# Tuning a helical minibinder against an OmpR/PhoB-type protein

The target is a bacterial OmpR/PhoB-type domain-containing protein: MRPAGVPSLAVNSLGPLEIAVDGARLPATAWRSPKARELLLFLLCHPVGRTREQLGLALWPDASPAQIKNDLHITLHQLRATLGRPDWIVFEEERYRINPRFGVEFDGLLFEAEVRAAGAAGAAGAALAKTRDTVPLARALERYKGDFLEGAGAGDWHLEPRERWRRLYFEGRFALGEPLRPG

The starting design is a 72-residue minibinder: SLREALIEILGAWEDLFNEAMRGGPEPEYTPSGRARLRELLKALRDIIRDADEDTREFAEELARMIERALAQ

Folding the sequences together gives this model.
């Protein structure tokens, strides 16, 4: 009897980009459109979803509304085809979002949540270092293999989350007592 | 052009799919929605016959998605 599995998506983006669907790693050649991969990453950063206008501004900043509508339909189809089923991406309340009933592990948001829960940001992070229970923070920091989408050449939407997660990383390292980089 | 027709079919499919998803965790099509899917599939088959390779591959992917929906 085949177990009824919840569809799953695992994305490591803090460093080398690795994407797996239902436990199977997608090779770079599975992505026939760089825009489709970019759409996935943008939706991962915004799990509550984004409107057509928000997607257009982020992914096609120089396109007209008519161009955005057509390009979004094409890109959504390509993403759905690569993920293997159309209901990976749903449209609810005027927003496209990754289906909230499916399993998603995205290192960017997991890293941020785990670092903040460990109290590394701000004064709470200093208090954690004093108590010497550093295991949760150290484990969270292991997710950070490099900056989010470093070297990406298209669009500016990734700059804010990249800087936010980089700042959290360095604040967490400081809270662990790691030496600051000279210079 | 066949590419423009494909984009129109894709938009129509998107509207049907979004409506089908409103009722629950899985897509559910009404009888009129299923009739519309069959019309889109017929139009896609016409495009597949005459289109260049890139347009044809896209149309074939969309057609397979529609065929799976109609098989349910």
């Amino acid at each position: 009897m085949r177990p009824a599995g919840v569809p799953s998506l695992a994305v490591n983006s803090l460093g080398p980009l690795e994407i797996a669907v239902d436990g199977a790693r997608l090779p770079a050649t599975a992505w026939r459109s760089p825009k489709a991969r970019e759409l996935l990453l943008f939706l991962l950063c915004h799990p509550v979803g984004r409107t057509r206008e928000q997607l257009g501004l982020a992914l096609w900043p120089d396109a007209s509304p008519a161009q955005i509508k057509n390009d979004l339909h094409i890109t959504l189809h390509q993403l759905r085809a690569t993920l293997g089923r159309p209901d990976w991406i749903v449209f609810e309340e005027e927003r496209y979002r990754i289906n909230p009933r499916f399993g998603v592990e995205f290192d960017g948001l997991l890293f941020e949540a785990e670092v903040r829960a460990a109290g590394a940001a701000g004064a709470a992070g200093a208090a954690l270092a004093k108590t010497r229970d550093t295991v949760p923070l150290a484990r969270a920091l292991e997710r950070y293999k490099g900056d989010f989408l470093e070297g990406a050449g298209a669009g500016d939407w990734h700059l804010e989350p990249r800087e936010r997660w980089r700042r959290l990383y360095f604040e967490g390292r400081f809270a662990l007592g790691e030496p600051l980089r000279p210079g | 052009s066949l590419r423009e027709a494909l984009i129109e079919i894709l938009g129509a499919w998107e509207d049907l799919f979004n409506e089908a998803m409103r009722g629950g965790p899985e897509p559910e099509y009404t009888p009129s929605g299923r009739a519309r899917l069959r019309e889109l599939l017929k139009a896609l088959r016409d495009i597949i016959r005459d289109a260049d390779e890139d347009t044809r591959e896209f149309a074939e992917e969309l057609a397979r998605m529609i065929e799976r929906a109609l098989a349910q």

The site centres on a target helix carrying H73, I74, H77 and R80, followed by a loop with P86 and D87. Around these lie the target's strand residues F91 and Y96 and two loop arginines, R32 and R101. The binder meets this partly nonpolar, rather basic surface with helices 1 and 3 and the loop after helix 1.

Every structure and change in binding described here is a computational prediction, with no experimental observation behind it. Each round makes replacements in the template, the best design so far.

## Round 1: F17→K and L62→H

In binder helix 1, F17 lies against the target's R80, P86 and D87, while L62 in helix 3 rests on target H77. The variant underperforms the template badly in silico, and no reliable binding mode emerges. Both replacements make nonpolar contacts more polar, and lysine would bring positive charge near target R80, so either could be responsible.

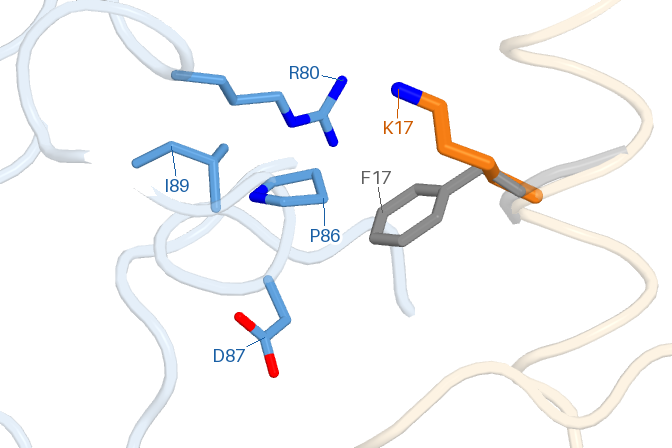
F17→K overlaid on the template's pose, with the old side chain gray, the new one orange and target R80, P86, D87 and I89 blue. Each close-up shows one of several predicted models, with close polar atoms joined by dashes; the discussion ignores those that don't recur across predictions.

## Round 2: E14→D and F17→K

Binder E14 forms a salt bridge with target R80 and a hydrogen bond with target Y96, one turn from where F17 covers the target's P86 patch. In silico, this pair underperforms by a wide margin. The binder adopts a different pose, in which D14 pairs with target R167 and K17 sits unfavorably near that same arginine. Shortening the acid while removing the ring probably leaves the original site poorly anchored.

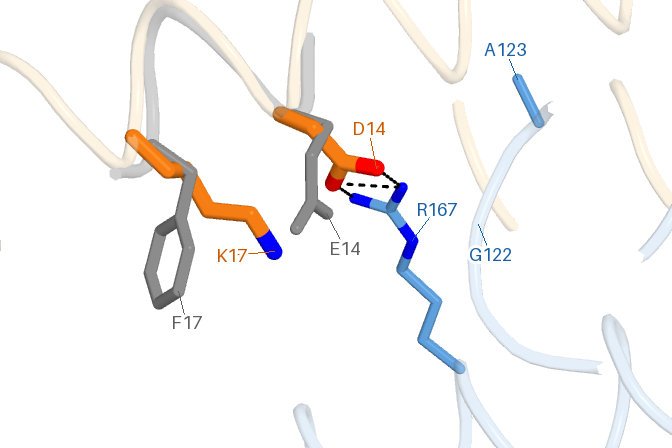
E14→D and F17→K near target G122, A123 and R167, with the template binder laid onto the variant's pose.

## Round 3: W13→F and L62→R

W13 in helix 1 leans on target R80 and P86, and binder L62 contacts target H77. The result heavily underperforms in silico and cannot be placed with confidence. The smaller ring may cover too little, and arginine seems ill suited to an already basic surface.

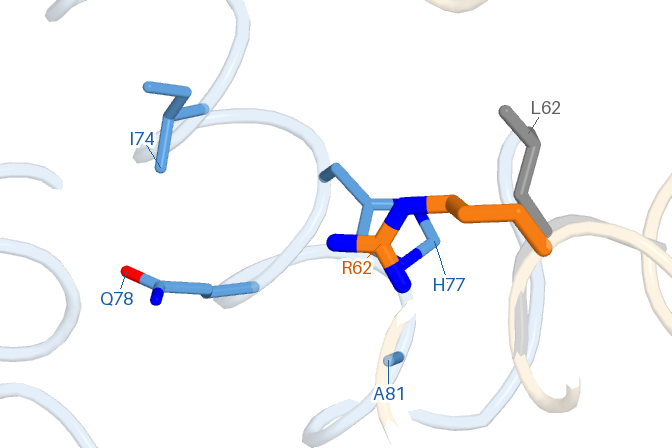
L62→R overlaid on the template's pose beside target I74, H77, Q78 and A81.

## Round 4: G11→L and E14→L

In helix 1, G11 has no consistent partner, whereas E14 links target R80 and Y96. The double leucine greatly underperforms in silico, with no dependable pose. Leucine can make neither polar interaction, a likely cost, though added bulk at binder position 11 may also matter.

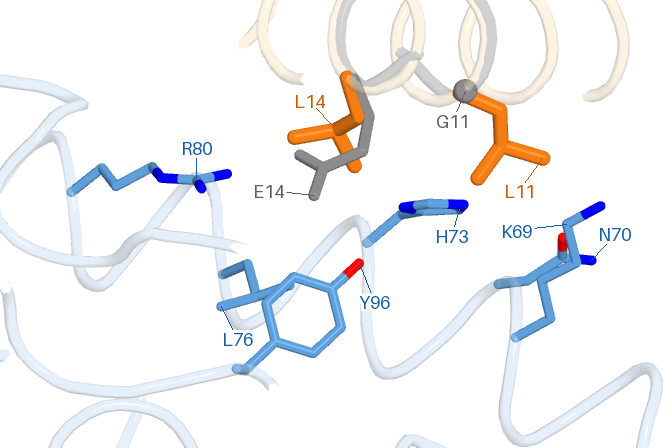
G11→L and E14→L overlaid on the template's pose near target N70, H73, R80 and Y96.

## Round 5: W13→F and E61→A

Binder W13 covers target R80 and P86, and E61 in helix 3 hydrogen-bonds to target H77. This variant underperforms in silico. F13 holds no lasting contact, A61 only grazes target H77 and A81, and binder M65 leaves target P86. Binder E26 also approaches the like-charged target D87. New contacts from binder F58 to target H77 and Q78 apparently fail to compensate.

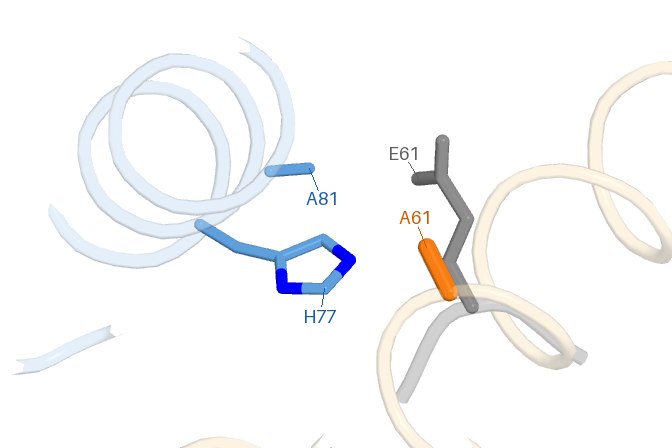
E61→A beside target H77 and A81.

## Round 6: W13→Y and F58→W

Two binder aromatics change: W13, over target R80 and P86, and F58 in helix 3, against target I74 and H77. The template far outperforms this variant in silico. No trustworthy complex is available to explain why, but keeping both positions aromatic is evidently insufficient, perhaps because ring size and shape matter.

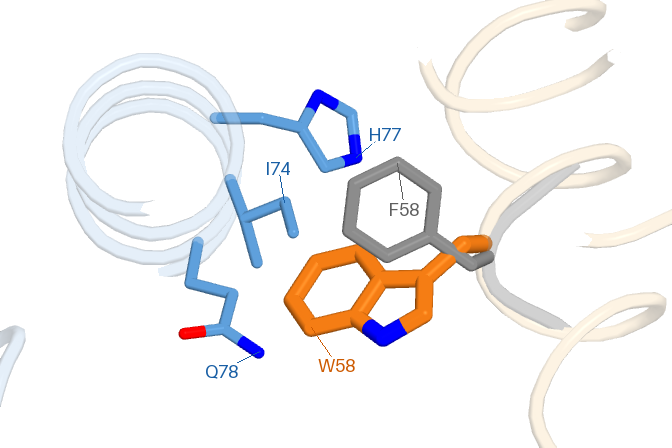
F58→W overlaid on the template's pose beside target I74, H77 and Q78.

## Round 7: P25→E and E61→D

P25 in the binder loop touches target R101, and binder E61 hydrogen-bonds to target H77. The pair outperforms the template in silico, and both replacements are carried forward.

E25 still lies against target R101, while D61 now forms a salt bridge with target R32 and contacts target A81. Binder F58 gains a backbone hydrogen bond to target H77, and binder R68 bonds to the backbone of target G84. Packing lapses between binder I7 and target N70, and between binder M65 and target P86. The new charge pair plausibly helps, although the replacements cannot be judged separately.

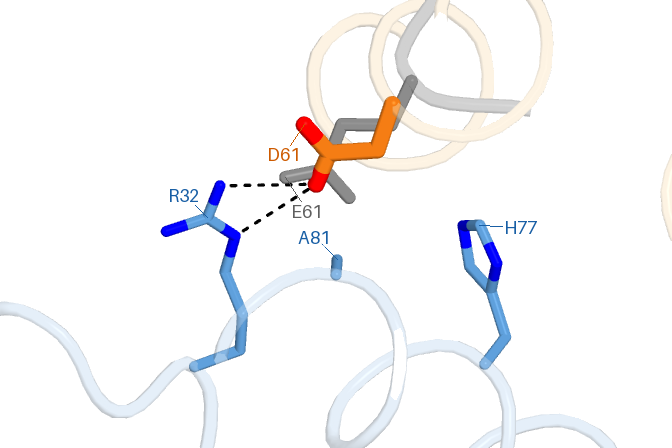
E61→D with target R32, H77 and A81.

## Round 8: L10→A and L62→R

L10 in helix 1 sits against target H73 and H77, and L62 meets the latter from helix 3. In silico, the variant severely underperforms the new template. The pose changes, leaving A10 just brushing target R80 and R62 without a stable partner. These leucines probably help seat the binder on the target's central helix.

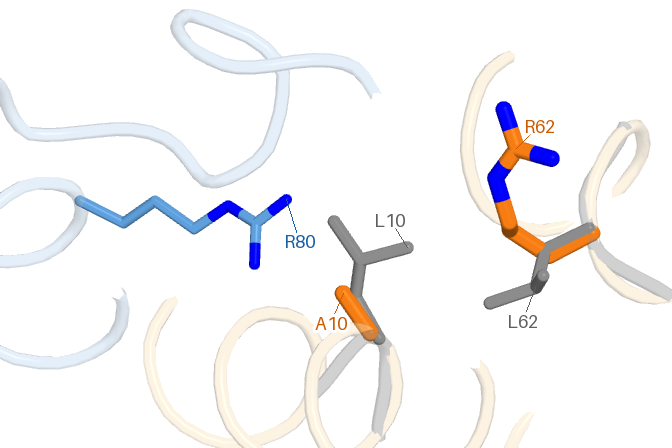
L10→A and L62→R with target R80, the template binder laid onto the variant's pose.

## Round 9: E14→R and F17→M

In this template, E14 hydrogen-bonds to target H73 and Y96 and pairs with target R80, while F17 covers target R80, P86 and D87. The variant underperforms sharply in silico and has no convincing placement. Reversing the charge beside target R80 is a likely cause, possibly compounded by losing the flat ring.

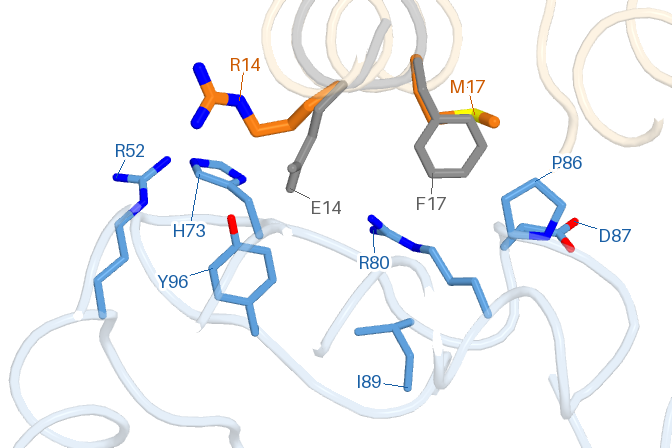
E14→R and F17→M overlaid on the template's pose near target H73, R80, P86, D87 and Y96.

## Round 10: F17→Y and N18→H

These helix 1 neighbours touch adjoining patches: F17 meets target R80, P86 and D87, and N18 meets target F91. Their replacement yields a design that strongly underperforms in silico, its pose uncertain. There may be no room for the hydroxyl or the imidazole, but no contacts are available to decide.

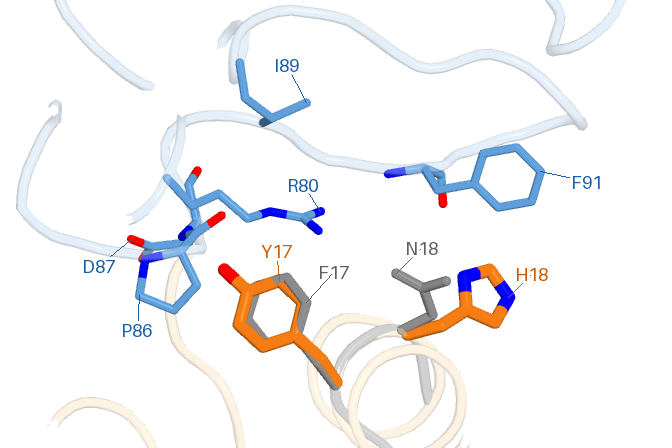
F17→Y and N18→H overlaid on the template's pose near target R80, P86, D87 and F91.

## Round 11: G24→D and E57→F

G24 in the binder loop skims target R101, while E57 in helix 3 lies along target R32 and forms a salt bridge with it. This combination underperforms by a large margin in silico.

D24 gains a salt bridge to target R101, and some packing is added elsewhere. However, F57 contacts target R32 without complementing its charge, and binder R68 loses its bond to target G84. Those losses may outweigh the gains, though they do not clearly explain so large a drop.

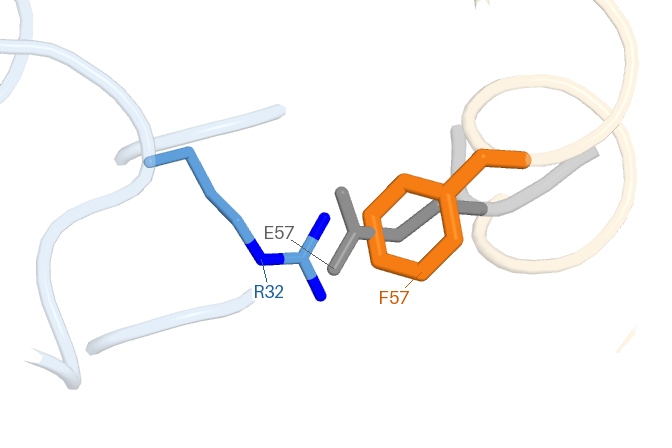
E57→F beside target R32.

## Round 12: I7→L and R68→Q

I7, early in helix 1, makes only glancing contact with target N70, and R68, late in helix 3, bonds to the backbone of target G84. The variant performs about level with the template in silico and is not retained. L7 settles against target I74, while Q68 scarcely reaches target G84. A small gain may offset a small loss, or neither contact may matter much.

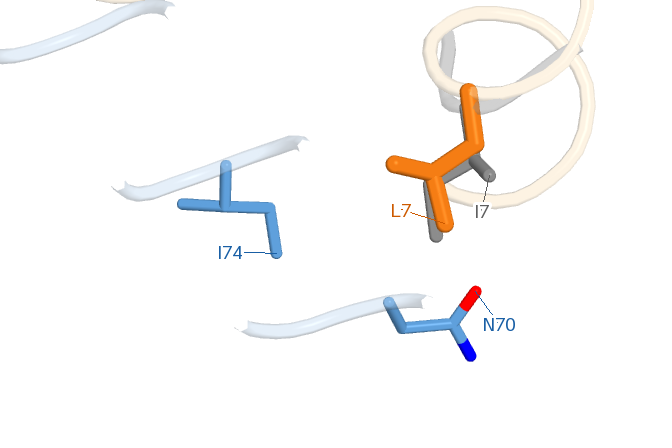
I7→L with target N70 and I74.

## Round 13: F17→A and E57→W

Binder F17 covers target R80, P86 and D87, and binder E57 pairs with target R32. In silico the variant greatly underperforms, giving no well-defined complex. Removing a broad packing surface on one helix and a salt bridge on the other probably weakens both sides of the modelled interface.

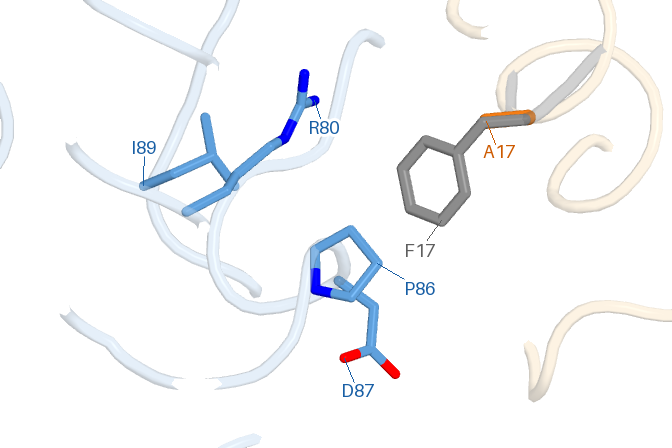
F17→A overlaid on the template's pose near target R80, P86, D87 and I89.

## Round 14: F58→D and M65→F

In helix 3, F58 lies against target I74 and H77, with a backbone hydrogen bond to the histidine, and M65 touches target H77, R80 and A81. This design outperforms the template in silico and takes its place.

D58 keeps the backbone bond, adding a salt bridge to target R32 and a hydrogen bond to target Q78. F65 retains methionine's partners and extends to target R85 and P86. Binder I7, L10 and E14 also gain packing against target N70, I74 and Y96, respectively. Better charge matching and broader coverage by the ring could both contribute.

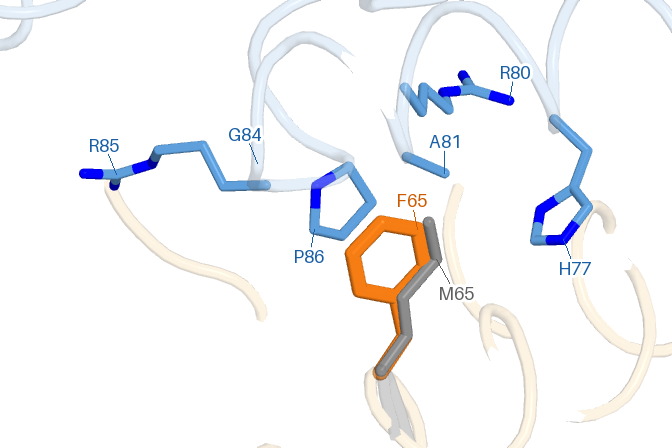
M65→F among target H77, R80, A81, G84, R85 and P86.

## Round 15: I7→R and R68→E

Binder I7 now contacts target N70 and I74, and binder R68 still bonds to target G84. Performance in silico is essentially unchanged, so the template stays. R7 keeps contact with target N70, while E68 has no regular partner. Binder E25 gains a salt bridge to target R101 as binder G24 loses its backbone bond there, and binder E14 shifts its packing from target Y96 to H73. Both replaced positions appear tolerant.

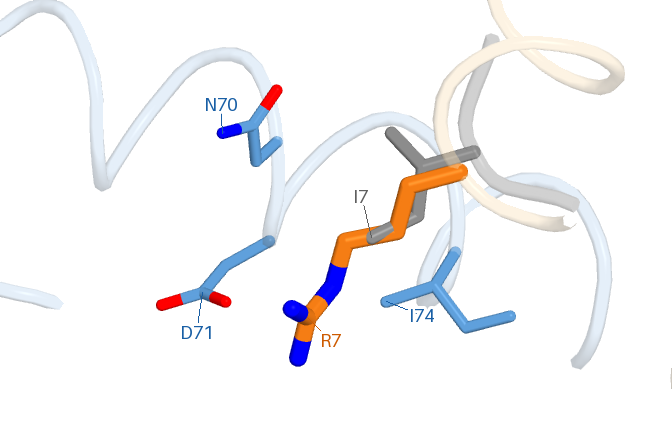
I7→R near target N70, D71 and I74.

## What the target wants

The best design comes from round 14, carries P25→E, F58→D, E61→D and M65→F, and far outperforms the starting design in silico.

Its sequence is: SLREALIEILGAWEDLFNEAMRGGEEPEYTPSGRARLRELLKALRDIIRDADEDTREDAEDLARFIERALAQ

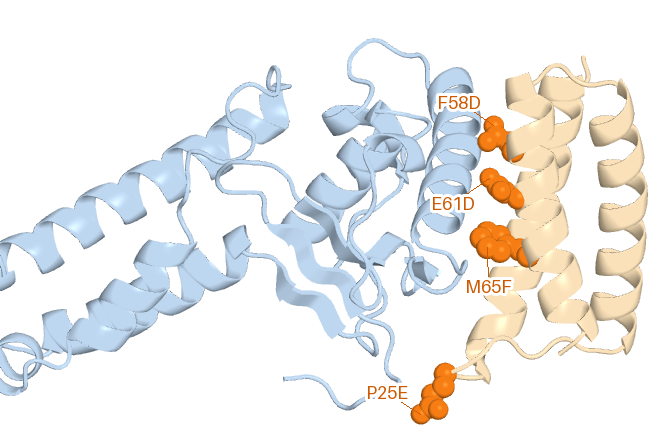
The final complex, with the target pale blue, the binder pale orange and side chains that differ from the start as orange spheres.

On binder helix 1, the predictions favor glutamate at 14 to engage target H73, R80 and Y96, with tryptophan at 13 and phenylalanine at 17 around target P86. They favor leucines at binder positions 10 and 62 against target H77. On helix 3, the preferred arrangement gathers acids at 57, 58 and 61 around target R32 and spreads phenylalanine at 65 across the target's helix and adjoining loop. Binder positions 7 and 68 appear to allow more freedom.

Because the replacements come in pairs, these individual preferences remain inferences. The predictions argue against removing the acid at binder position 14 or 57, placing a basic side chain at 62, or altering the rings at 13 and 17, even conservatively.